User: The target is a carrier domain-containing protein, with this sequence: MSKETFLANFLSVTDFQNPVEVTMDTLLKDLPEWDSLAALGVIIMFDTEYGQTITGDDLSKAKSVGDLYQMLRH

The starting antibody Fv is: VH: QVQLQESGAELVRPGASVKLSCKASGYFFIRKYMNWVKQRPGQGLEWIGNINPRDGDINYNQKFKDKATLTVDKSSNTAYIQLSSPTSEDSAVYYCTRLFAQIIYWGQGTTLTVSA VL: DIQLTQSPALMSASPGEKVTMTCSASSSVKPLYWYQQKPRSSPKPWIYLTSKLASGVPARFSGSGSGTSYSLTISSMEAEDAATYYCQQYDVQQTTFGGGTKLELK

Where do they meet?

Expert: The binder covers the target's loop from D15 to V20 and the neighbouring helix residue L11. Numbering is sequential along each chain, and I call binder residues heavy or light. The structures and outcomes are all computed, with nothing measured in a lab.

User: What does heavy K32→H do?

Expert: Predicted affinity holds level, so the start remains the running best. In CDR-H1, the lysine forms a salt bridge with target D15 and hydrogen bonds to the F16 backbone. Histidine instead bonds to the D15 backbone and lies against D15, F16 and Q17, apparently an even trade.

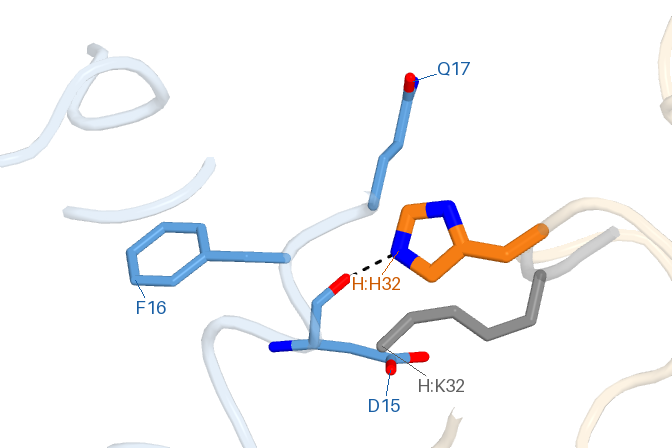
Heavy K32→H beside target D15, F16 and Q17, with the old side chain gray, the new one orange and the target blue. The close-ups each come from a single predicted structure, whose polar contacts are dashed; the text follows the consensus of the predictions, so the two can differ.

User: And light Y90→F?

Expert: The modelled interface is about as good, and the edit is not kept. Either ring at this CDR-L3 position rests on target P19, suggesting that the hydroxyl adds little.

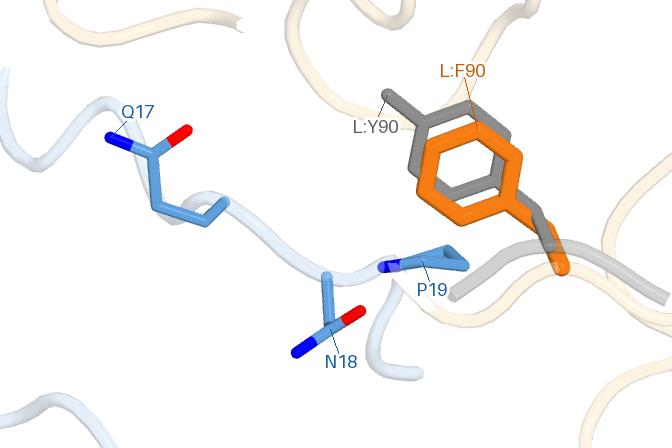
Light Y90→F with target Q17, N18 and P19.

User: What about heavy Y27→F / light V92→L?

Expert: The pair is expected to hurt. Heavy 27, in CDR-H1, has no lasting target contact either way. In CDR-L3, leucine keeps valine's packing and backbone hydrogen bond with target N18 and also reaches Q17. These added contacts don't explain the loss, and neither edit can be singled out.

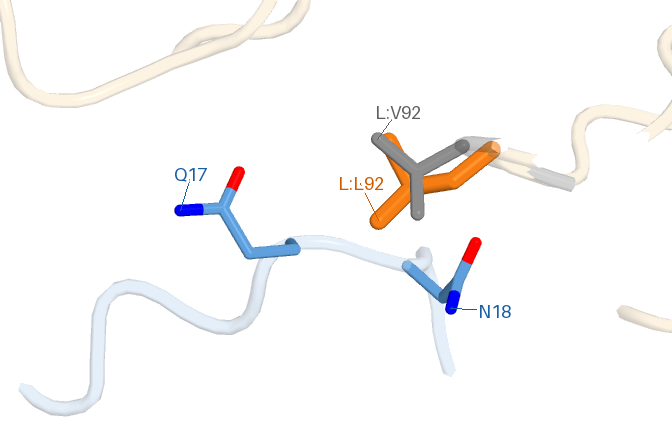
Light V92→L with target Q17 and N18.

User: How does heavy L99→I / light V92→P fare?

Expert: Predicted affinity falls sharply, and no reliable pose emerges. Heavy L99, in CDR-H3, normally sits against target N18 and P19. Isoleucine branches closer to the backbone, while proline removes light 92's backbone NH and stiffens its loop. Either could disturb the fit around target N18.

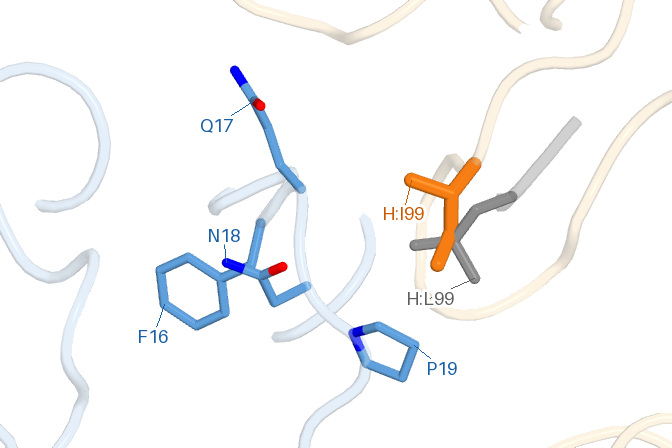
Heavy L99→I with target F16, Q17, N18 and P19.

User: What happens with heavy R31→T?

Expert: Predicted affinity hardly moves, so arginine stays. Its backbone hydrogen bonds to target Q17, whereas threonine only grazes D15 and Q17. This CDR-H1 position seems to contribute little in the starting pose.

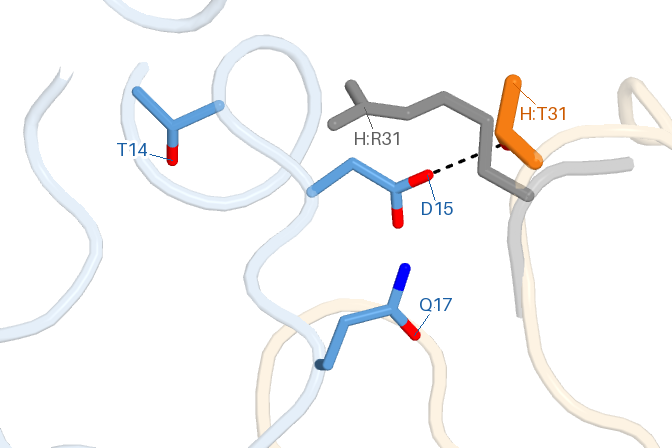
Heavy R31→T with target T14, D15 and Q17.

User: And heavy Q102→I?

Expert: The modelled interface deteriorates badly, leaving no dependable pose. This CDR-H3 glutamine leans on target L11 and hydrogen bonds to the V20 backbone. Isoleucine's side chain cannot make that bond, which probably matters here.

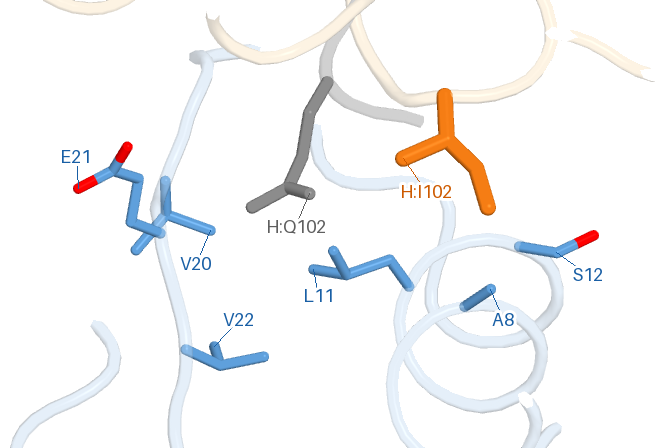
Heavy Q102→I with target A8, L11, S12, V20, E21 and V22.

User: What does light V92→S do?

Expert: It is expected to make little difference, and valine stays. Serine retains the backbone bond to target N18, adds a side-chain bond to it and touches Q17. That may offset losing valine's packing against N18.

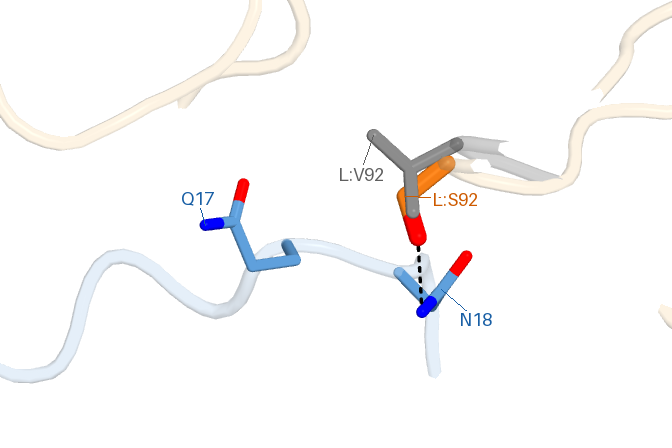
Light V92→S with target Q17 and N18.

User: How about light L49→K?

Expert: Predicted affinity falls. The CDR-L2 leucine only brushes target P19, V20 and E21, while lysine hydrogen bonds to the V20 backbone and lies against E21. Partly burying a charge without a salt bridge may cost more than those contacts return.

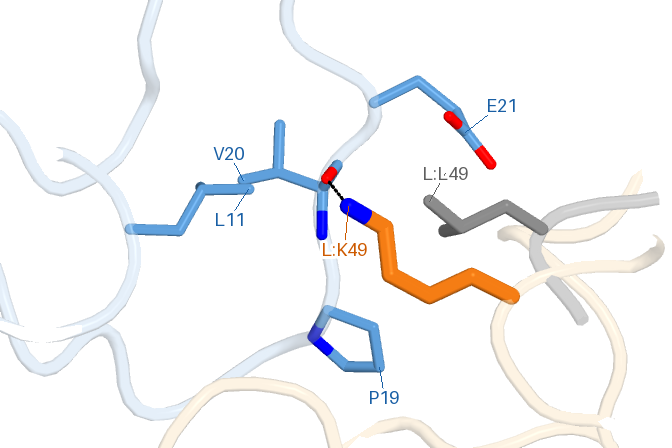
Light L49→K with target L11, P19, V20 and E21.

User: And heavy Q102→I / light V92→K?

Expert: Together they are expected to hurt greatly, and the pose is too uncertain to read. Heavy Q102→I, which removes the amide that bonds to target V20, does similar damage alone. That leaves the effect of lysine near target N18 unknown.

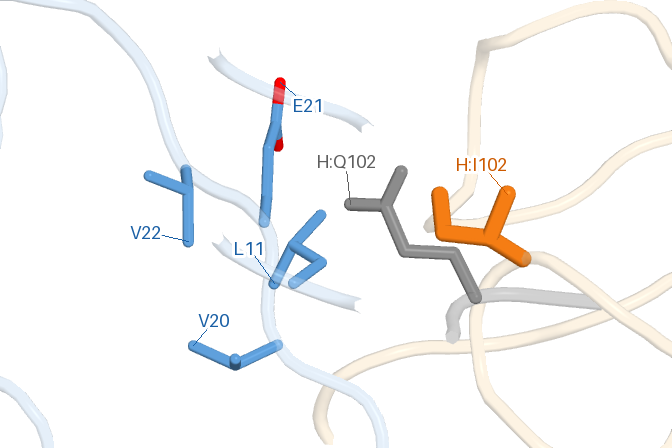
Heavy Q102→I, laid onto the earlier design's pose, with target L11, V20, E21 and V22.

User: What about heavy Y27→F / heavy F100→H?

Expert: The modelled interface improves, and this design becomes the running best. Heavy F100, in CDR-H3, only skims target S12, and neither new residue holds a steady contact. The pose shifts, however: heavy R31 bonds to the target's D15 backbone, heavy Q102 reaches P19 and light P31 meets E21. The gain may come from this reseating, with credit belonging to the pair.

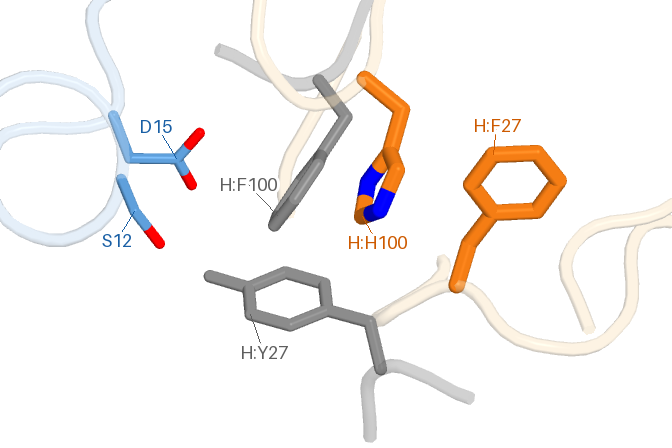
Heavy F100→H / heavy Y27→F with target S12 and D15.

User: On that design, what does light V92→N do?

Expert: Predicted affinity falls, so valine remains. Asparagine preserves the backbone bond to target N18 but loses the packing valine now has against Q17, and heavy Q102 comes away from target P19. Since serine is tolerated in the earlier pose, shape may matter more than polarity.

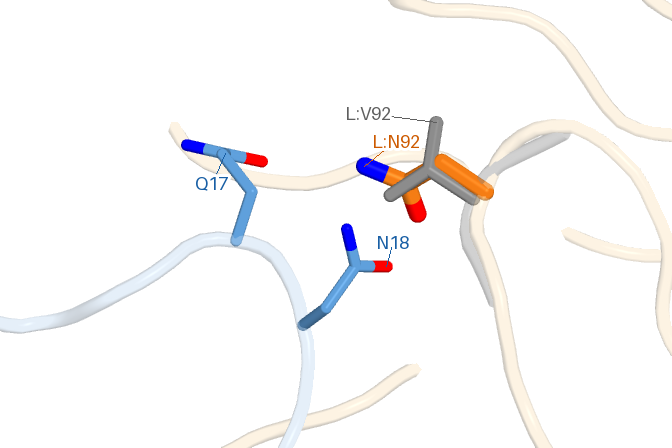
Light V92→N with target Q17 and N18.

User: And heavy Q102→N?

Expert: This is expected to help, and it joins the running best. The shorter amide keeps the bond to the target's V20 backbone and the contact with P19, while heavy A101 takes over against L11. Heavy H100 meets target S12, and light K52 forms a salt bridge with E21, though light P31 and T50 let go of E21 and heavy R31 loses its bond to D15. A shorter link plausibly seats CDR-H3 better.

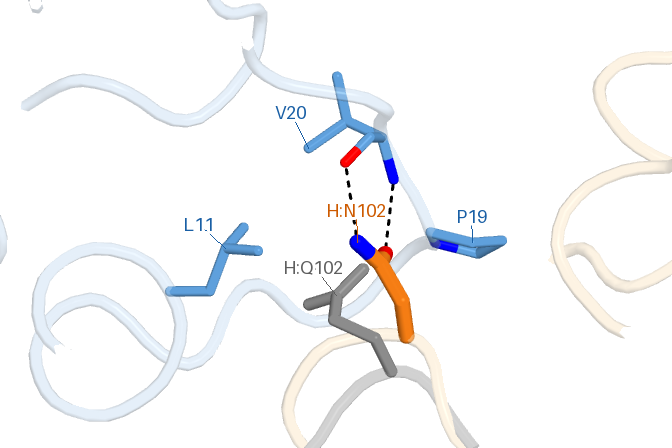
Heavy Q102→N with target L11, P19 and V20.

User: How does heavy K32→R fare?

Expert: Predicted affinity rises, and the edit carries forward. Arginine still lies against target D15 and Q17, but lacks lysine's salt bridge to D15 and its bonds to the D15 and F16 backbone. Heavy N102 also leaves target P19. The contacts don't account for this gain.

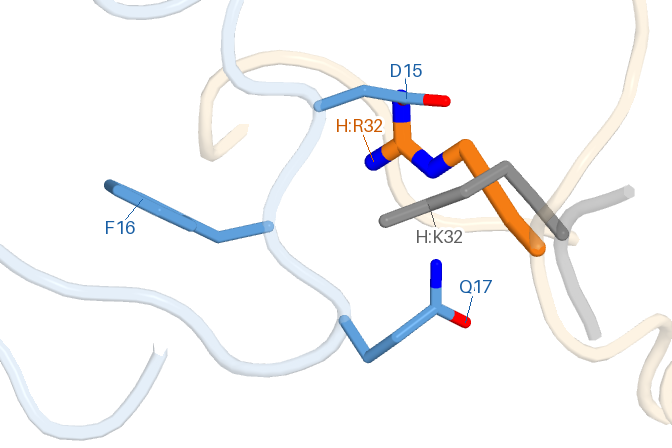
Heavy K32→R with target D15, F16 and Q17.

User: What about heavy P53→T / light L32→I?

Expert: The modelled interface improves, so both enter the running best. Neither position, in CDR-H2 and CDR-L1 respectively, has a steady target contact before or after. CDR-H1 engages differently, though: heavy I30 gains a backbone bond to target D15 and packing against L37, heavy R31 bonds to the T14 backbone, and heavy R32 leaves D15 and Q17. Replacing proline might free the neighbouring loop to settle, but the two edits aren't separated.

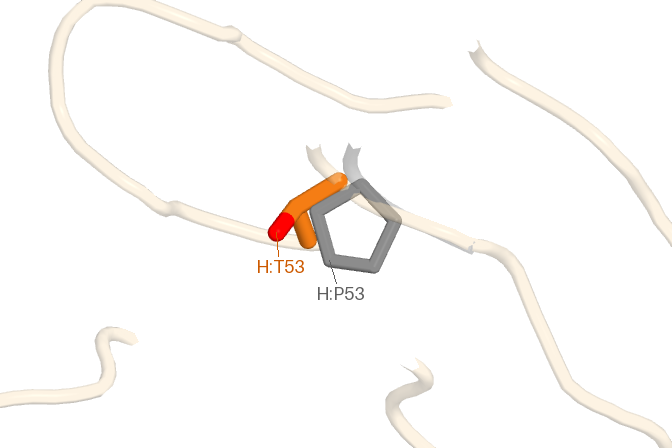
Heavy P53→T, with no target residue close enough to be drawn.

User: And heavy L99→G?

Expert: Predicted affinity falls steeply, and leucine stays. It spans target Q17, N18 and P19, whereas glycine makes only a faint contact with D15. Removing the side chain probably hollows out the middle of the interface and loosens CDR-H3.

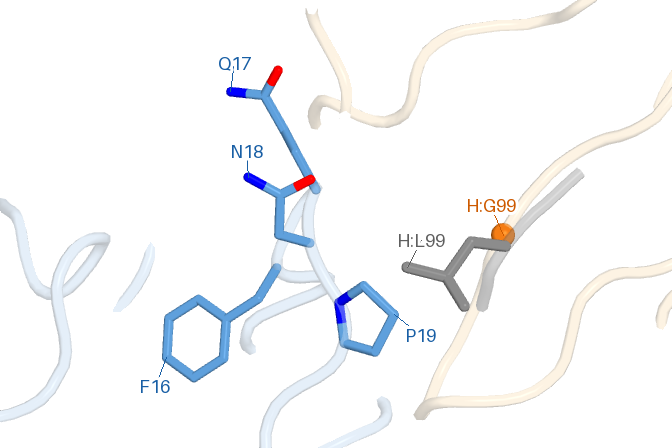
Heavy L99→G with target F16, Q17, N18 and P19.

User: What does heavy H100→F / light P31→S do?

Expert: The modelled interface deteriorates, and neither edit is kept. Histidine by now hydrogen bonds to target S12 and D15, which phenylalanine can only lie against. In CDR-L1, serine gives up most of proline's contact with target P19. Heavy I30 and R31 also lose their backbone bonds to target D15. Either edit could be responsible.

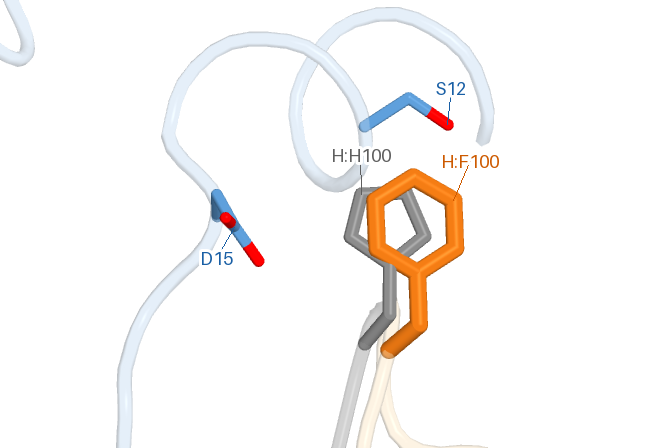
Heavy H100→F with target S12 and D15.

User: Which design is best overall?

Expert: The one carrying heavy Y27→F / K32→R / P53→T / F100→H / Q102→N and light L32→I. Its predicted affinity is far above the start's, and its interface is modelled with confidence.

Its sequence is: VH: QVQLQESGAELVRPGASVKLSCKASGFFFIRRYMNWVKQRPGQGLEWIGNINTRDGDINYNQKFKDKATLTVDKSSNTAYIQLSSPTSEDSAVYYCTRLHANIIYWGQGTTLTVSA VL: DIQLTQSPALMSASPGEKVTMTCSASSSVKPIYWYQQKPRSSPKPWIYLTSKLASGVPARFSGSGSGTSYSLTISSMEAEDAATYYCQQYDVQQTTFGGGTKLELK

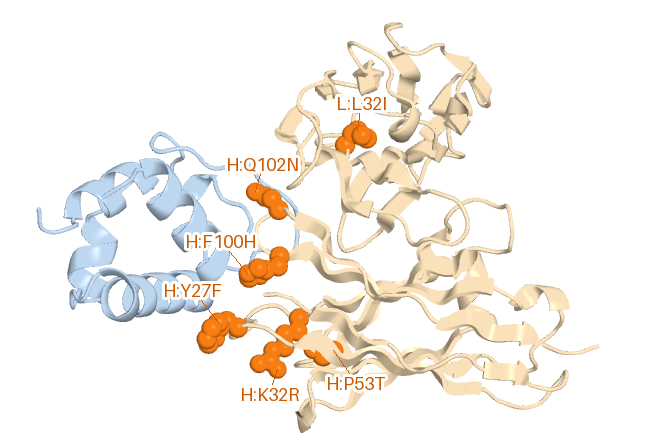
The whole final complex, with the target pale blue, the binder pale orange and side chains that differ from the start as orange spheres.

User: So what does this target want from a binder?

Expert: The predictions favor nonpolar and aromatic cover over target Q17 to P19. Heavy L99 spans that stretch, heavy Y33 meets Q17, and light P31, Y33 and Y90 gather around P19, with phenylalanine serving equally at light 90. Light 92 bonds to target N18 through its backbone and suits a compact side chain, valine or serine. Heavy 102 needs an amide for the target's V20 backbone, preferably asparagine, while heavy A101 covers L11.

Around that core, the best model pairs polar and charged groups. Heavy H100 bonds to target S12 and D15, heavy R98 forms a salt bridge with D15, heavy R31 with E33 and D35, and light K52 with E21. None of these is isolated by a single edit in that pose. Arginine is also favored at heavy 32, for reasons the contacts leave open.

The predictions argue against glycine at heavy 99, isoleucine at heavy 102, lysine at light 49 and asparagine at light 92. They also caution against choosing an edit just because it adds contacts.